Scientist: The target is a KTSC domain-containing protein from Modestobacter, with this sequence: MLRAAVQSSSIATVGYDEEQQVLEIVFNDGRVYHFLEVPPERVLSLLRAESKGRFLNAEIKPDFDYRAVGRRWG

The starting minibinder has this sequence: NKEKKRKARKIAKELREELTEFFKSKGLPDHEILFLVLLVSEGISIYAEILLDPNVDKEKKRKAFKEMLEMILKKIKENQ

Predicted starting complex, target first:
Amino acid sequence: MLRAAVQSSSIATVGYDEEQQVLEIVFNDGRVYHFLEVPPERVLSLLRAESKGRFLNAEIKPDFDYRAVGRRWG
Amino acid sequence: NKEKKRKARKIAKELREELTEFFKSKGLPDHEILFLVLLVSEGISIYAEILLDPNVDKEKKRKAFKEMLEMILKKIKENQ
Repeated sequence: MLRAAVQSSSIATVGYDEEQQVLEIVFNDGRVYHFLEVPPERVLSLLRAESKGRFLNAEIKPDFDYRAVGRRWG
Repeated sequence: NKEKKRKARKIAKELREELTEFFKSKGLPDHEILFLVLLVSEGISIYAEILLDPNVDKEKKRKAFKEMLEMILKKIKENQ
């Protein structure tokens, strides 16, 4: 899974496994979530969004199942 | 079929690894590498149907390939 730090008030890193279509979001407070069956074009739009937190809530959370997978501090 | 799907996944994985190494060699930060690797992989997937279809003539294939490259270049410029 390829991961990158992003500029966001709520999101610390965005990761994506293109083969499994899993989007990983690590929030600034350390929470880690996996969003399932997320198509690549939606991830590209997230990476370009001016507000990645708002895009996640409006354009990803409503359309895809997701699960908490732990915490990552640091 | 499972065998063709498995081979396609292996080739796609190798492509992503090669693209990542290429962009790292150009000194790009990780967030640009993630965007570019995904953009190129998606662009290839979108245009593969046209480029690999023997029933599409060569001029249309050349135009589709140029459009793919122009889309990638435009996205690179926008991300800087």

Colleague: All the structures and outcomes here are computed rather than measured, and come from scoring the binding interface of predicted complexes.

Scientist: What does L39A, in the binder's second helix, do?

Colleague: It is predicted to be tolerated, with no real gain, so the starting design stays. The edit trims a hydrophobic side chain to a methyl group, but neither version has a reliable placement on the target from which to read contacts.

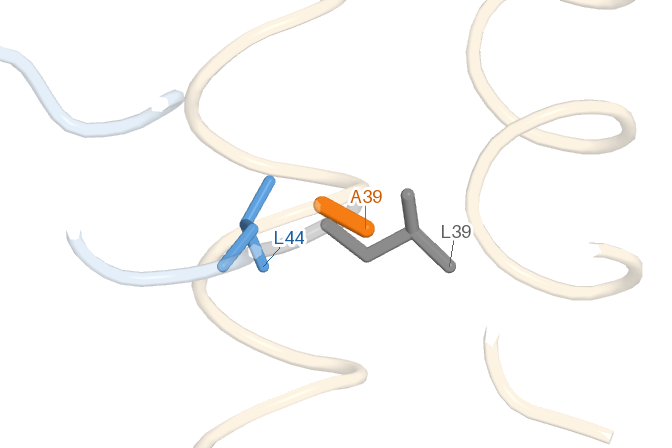
L39A is shown near target Leu44, with the old side chain in gray, the new one in orange and the target's residues in blue. Here and below, any dashes link polar atoms that lie close in one sampled model; the discussion ignores those that don't recur across predictions.

Scientist: And the same trim one position earlier, L38A?

Colleague: That variant is inferior by the score and is dropped. Losing nonpolar surface could be the reason, though the binder's position is uncertain with either residue.

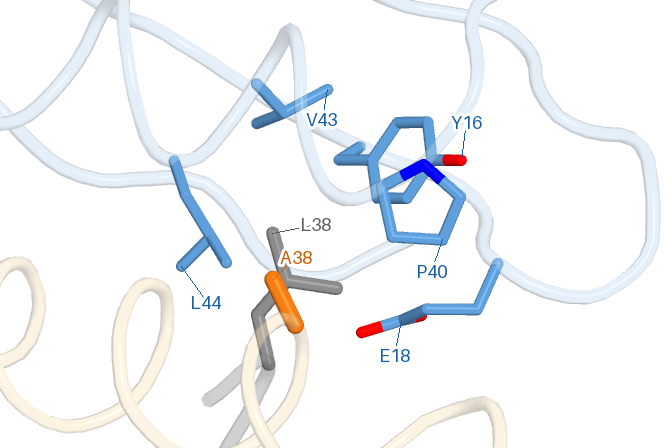
L38A is shown with target Tyr16, Glu18, Pro40, Val43 and Leu44.

Scientist: How about H31Y, near the beginning of that helix?

Colleague: The score is about level, so His31 remains. One polar aromatic ring replaces another, and the prediction still cannot settle where the binder sits.

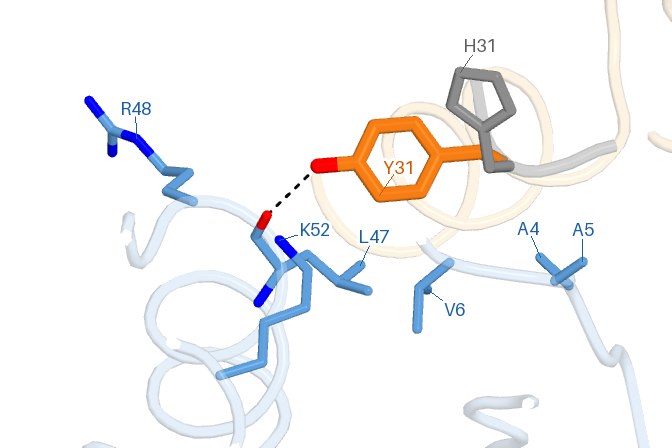
H31Y appears beside target residues including Val6, Leu47 and Lys52.

Scientist: What happens next door, with D30L?

Colleague: It is predicted to be damaging, and Asp30 stays. Leucine removes a negative charge and adds a greasy side chain, but without a dependable model of either complex, I can't say which change matters.

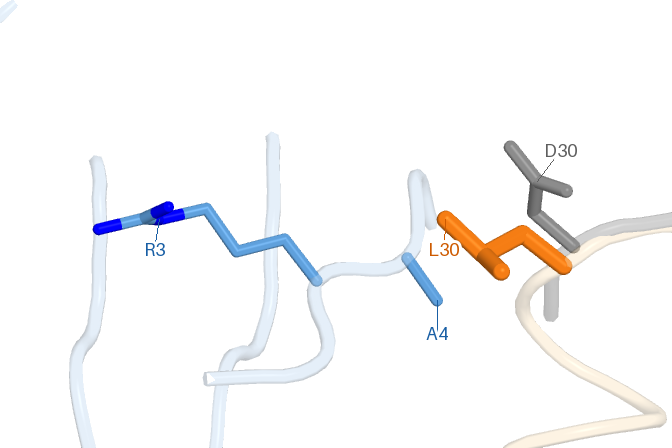
D30L is drawn with target Arg3 and Ala4.

Scientist: Further along the second helix, how does F35L fare?

Colleague: By the score, it is inferior to the starting design. Leucine is still hydrophobic, so the size or flat face of the phenylalanine ring may count. That is an inference from chemistry, since neither version docks convincingly.

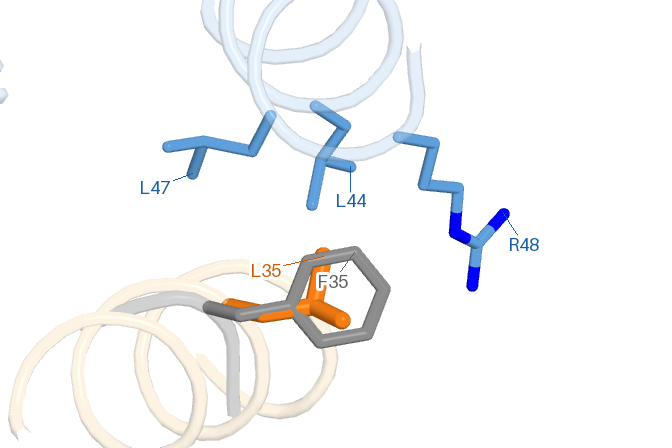
F35L is shown with target Leu44, Leu47 and Arg48.

Scientist: What about its neighbor, with L34N?

Colleague: The prediction is that it's damaging, so Leu34 is retained. Asparagine is close to leucine in size but polar, which suggests a preference for nonpolar character here. There are no trustworthy contacts to check that against.

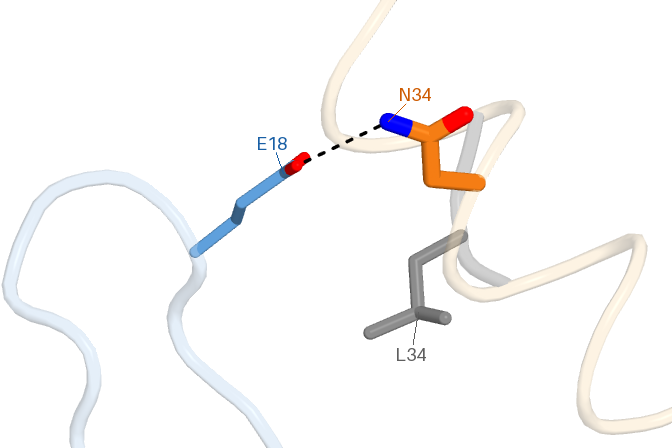
L34N is shown with target Glu18, the old binder overlaid on the new pose.

Scientist: Over in the third helix, what does K61F do?

Colleague: It comes out inferior by the score and is discarded. A flexible, charged side chain becomes a bulky aromatic one, but the binding arrangement is unresolved before and after, leaving the cause open.

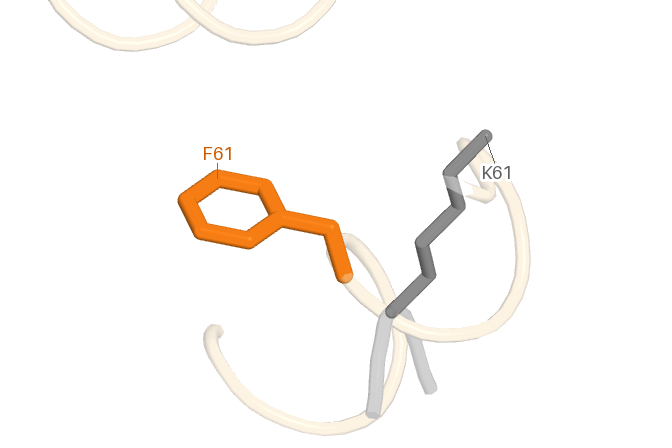
K61F is shown with the old binder overlaid on the new pose and no target residue near enough to draw.

Scientist: Back in the second helix, how does L38Y compare?

Colleague: Tyrosine is predicted to be damaging, so the starting sequence is still the best design so far. The placement remains unclear. Both a much smaller and a larger residue do worse than leucine, which may mean this position needs an intermediate size.

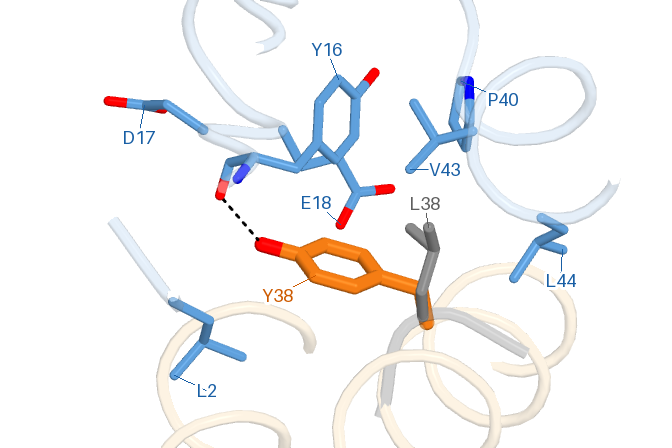
L38Y appears among target residues including Tyr16, Glu18, Pro40, Val43 and Leu44.

Scientist: And L38I at the same position?

Colleague: This variant is superior by the score and becomes the best design so far. The binder now has a well-defined position, with Ile38 nestled against target Tyr16, on a strand, and Pro40, Val43 and Leu44, on a helix. These form a largely hydrophobic patch. Isoleucine has the same atoms as leucine but branches closer to the backbone, so the gain probably comes from how its shape fits that patch.

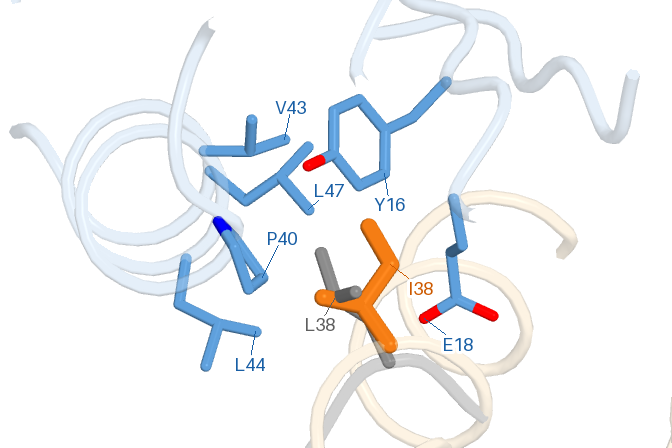
L38I is drawn with target Tyr16, Glu18, Pro40, Val43, Leu44 and Leu47.

Scientist: With Ile38 in place, what does H31E do?

Colleague: It is predicted to be advantageous, and is carried forward with L38I. His31 only grazes target Ala4, Ala5 and Val6. Glu31 rests against Val6, in a target loop, and forms a salt bridge with target Lys52. Pairing opposite charges is a plausible source of the gain. Elsewhere, binder Arg16 comes to lie against target Glu18, while binder Glu42 moves near target Glu41, a potentially repulsive pairing.

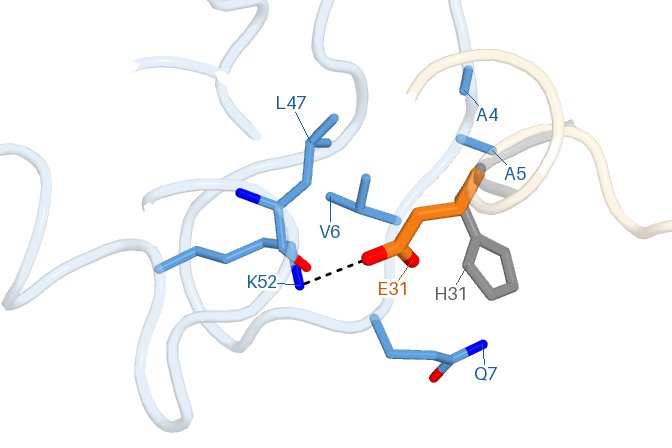
H31E is shown with target Ala4, Ala5, Val6, Gln7, Leu47 and Lys52.

Scientist: One turn along the helix, what about L34V?

Colleague: Valine is predicted to be tolerated, but brings no advantage, so Leu34 stays. Leucine touches target Leu2, Ala4 and Val14 on the strands and Leu47 on a helix. The shorter valine keeps Leu2 and Ala4 and picks up Arg3, but no longer reaches Val14 or Leu47. Binder Ile38 also loses target Val43, while binder Glu42 parts from target Glu41. These losses and gains may roughly cancel.

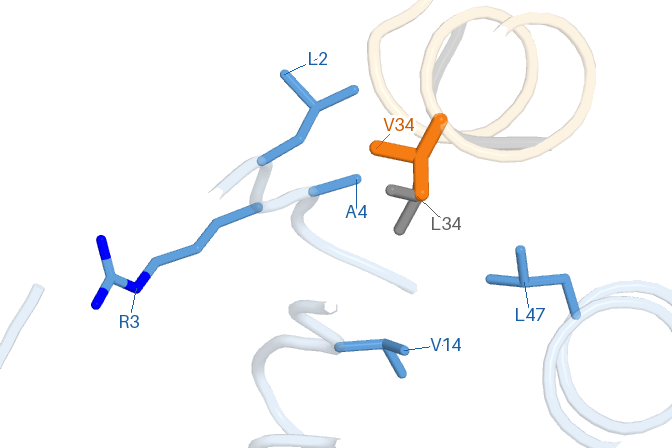
L34V appears with target Leu2, Arg3, Ala4, Val14 and Leu47.

Scientist: What if the new glutamate becomes tyrosine, E31Y?

Colleague: That is far inferior by the score to the best design so far. Tyrosine still leans on target Val6 but cannot make the salt bridge to Lys52. Binder Arg9 also loses contact with target Glu19, although binder Ser41 gains a hydrogen bond to target Glu18. The missing charge pair is the likeliest cause, which fits tyrosine and histidine performing alike earlier: neither offers a negative charge.

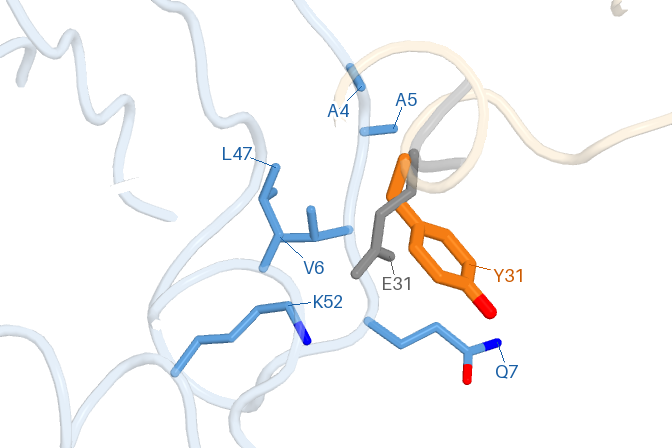
E31Y is drawn near target residues including Val6, Gln7 and Lys52.

Scientist: How does I38A turn out in this design?

Colleague: It is predicted to be severely damaging. In the best design so far, Ile38 contacts target Tyr16, Glu18, Pro40, Val43 and Leu44. Alanine reaches only Leu44, presumably leaving the patch poorly filled. Binder Arg16 also loses its salt bridge to target Glu18, and binder Asn79 its contact with target Arg48. Binder Glu42 moves away from target Glu41, but any relief is evidently too small to compensate.

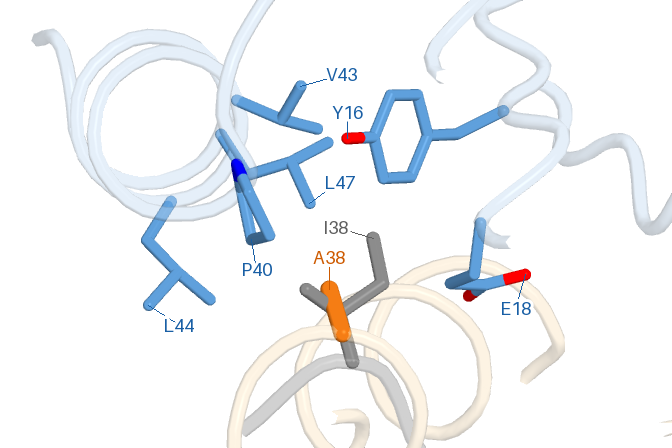
I38A is shown among target Tyr16, Glu18, Pro40, Val43, Leu44 and Leu47.

Scientist: And L34Y, a turn back on the same face?

Colleague: By the score it is greatly inferior, and is set aside. Leu34 fits among target Leu2, Ala4, Val14 and Leu47, whereas with tyrosine the binder no longer has a reliable position at all. A large ring with a polar tip may not fit between the target's strands and helix. Together with the asparagine and valine variants, this points to a modestly sized nonpolar residue.

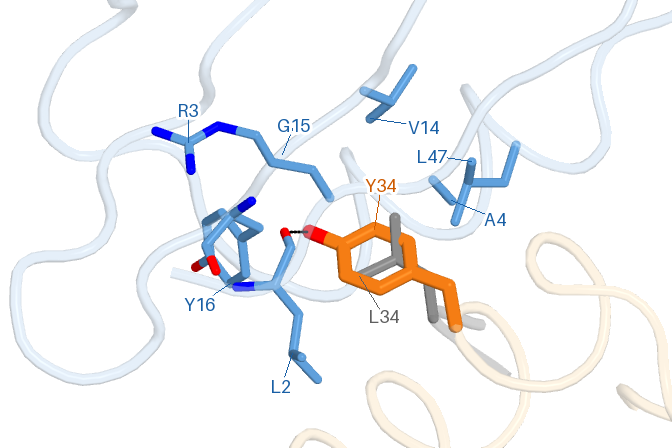
L34Y appears with target residues including Leu2, Ala4, Val14, Tyr16 and Leu47.

Scientist: What is the effect of E31K?

Colleague: The edit is predicted to be highly damaging, so Glu31 stays. The salt bridge to target Lys52 gives way to two positive charges close together, and the contact with target Val6 disappears. Binder Asn79 also leaves target Arg48, and binder Glu42 separates from target Glu41. Since glutamate outperforms histidine, tyrosine and lysine, complementing the charge of Lys52 looks like the main job of this position.

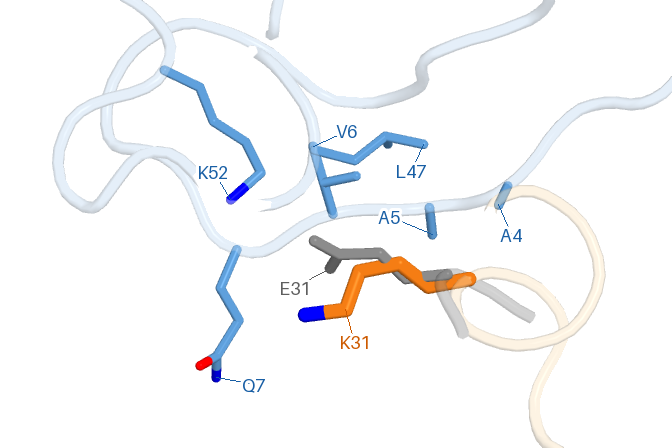
E31K is drawn with target Ala4, Ala5, Val6, Gln7, Leu47 and Lys52.

Scientist: In the first helix, what does T20V do?

Colleague: It is inferior by the score and isn't kept. Threonine just brushes target Leu2, and valine, with a methyl in place of the hydroxyl, sits more firmly against it, so the local contact doesn't explain the result. The cost may lie with binder Arg16, which gives up its packing and salt bridge with target Glu18 for a bridge to Glu19. That could outweigh binder Ser41 meeting target Glu18 and binder Glu42 leaving target Glu41.

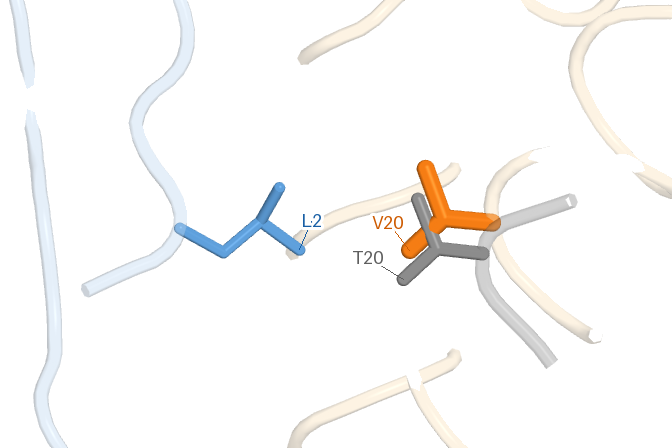
T20V is shown beside target Leu2.

Scientist: What about L52A, at the far end of the binder's second helix?

Colleague: It is predicted to be advantageous, and joins L38I and H31E in the best design so far. Neither leucine nor alanine has a consistent target contact here, so the effect appears indirect. Binder Arg16 adds a salt bridge to target Glu19, this time keeping Glu18, and binder Ser41 settles against Glu18. The like-charge pairing of binder Glu42 with target Glu41 goes, as does the contact of binder Asn79 with target Arg48. A small shift in how the helices sit might account for this.

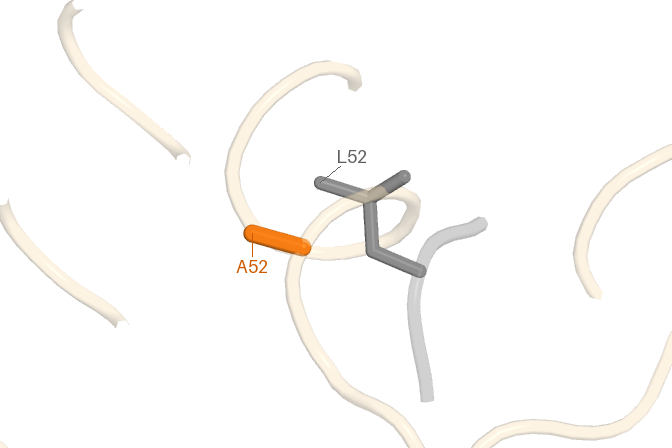
L52A is shown with the old binder superimposed on the new pose and no target residue within drawing range.

Scientist: Returning to the binder's Phe35, how does F35A do?

Colleague: That variant is far inferior by the score. Phe35 lies across target Leu44, Leu47 and Arg48, along one helix, while alanine only skims the two leucines. Binder Ser41 also loses target Glu18. The ring probably covers a broad nonpolar surface that a methyl group cannot, consistent with even leucine falling short earlier.

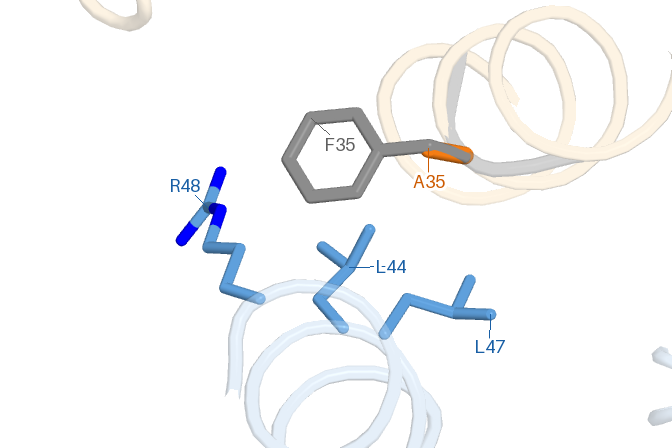
F35A appears with target Leu44, Leu47 and Arg48.

Scientist: And F35D?

Colleague: Aspartate is predicted to be damaging, though less severely than alanine, and Phe35 stays. Asp35 forms a salt bridge with target Arg48 but gives up the ring's packing against Leu44, Leu47 and Arg48, and binder Ser41 again loses target Glu18. The charge pair seems to repay only part of the lost hydrophobic contact.

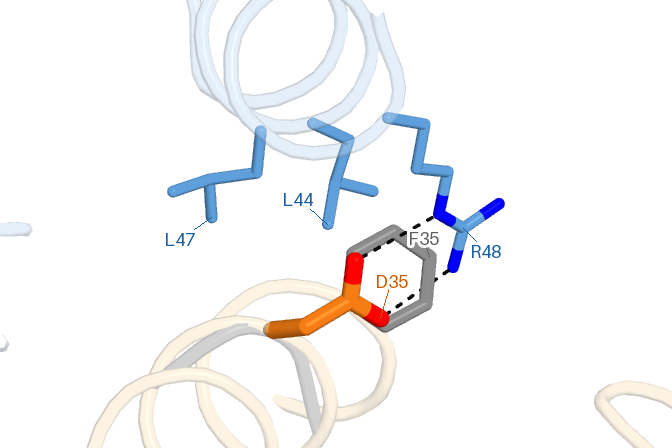
F35D is drawn with target Leu44, Leu47 and Arg48.

Scientist: Which design is best overall?

Colleague: The one combining H31E, L38I and L52A. It is far superior to the start by the score, and its interface is predicted with confidence. Its sequence is: NKEKKRKARKIAKELREELTEFFKSKGLPDEEILFLVILVSEGISIYAEILADPNVDKEKKRKAFKEMLEMILKKIKENQ

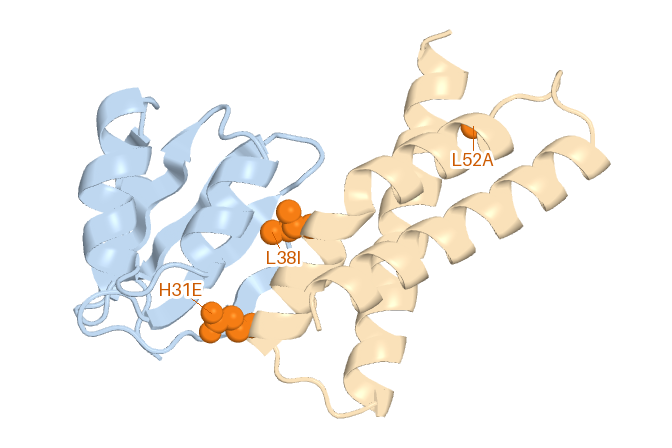
The whole final complex is shown with the target in pale blue, the binder in pale orange and the side chains that differ from the start as orange spheres.

Scientist: So what does this target want from a binder?

Colleague: The predictions favor a helix with a carefully shaped hydrophobic face. Binder position 38 does best with isoleucine, against target Tyr16, Pro40, Val43 and Leu44. Position 34 suits leucine or valine, near target Leu2 and Ala4, and position 35 prefers phenylalanine, spread over target Leu44, Leu47 and Arg48. Binder Thr20 and Val37 add contacts with target Leu2, binder Asp30 with target Ala4, and binder Leu39 with target Leu44.

Around that face, the predictions favor complementary charges. The best-supported pair is binder Glu31 with target Lys52. The final model also pairs binder Glu32 with target Arg48 and binder Arg16 with target Glu18 and Glu19, though no edit tests those two binder residues directly. Alanine is favored over leucine at binder position 52, apparently indirectly.

The predictions argue against alanine or tyrosine at binder position 38, polar or bulky residues at 34, giving up the ring at 35 even for a salt bridge, and a neutral or positive residue at 31, opposite the target's Lys52.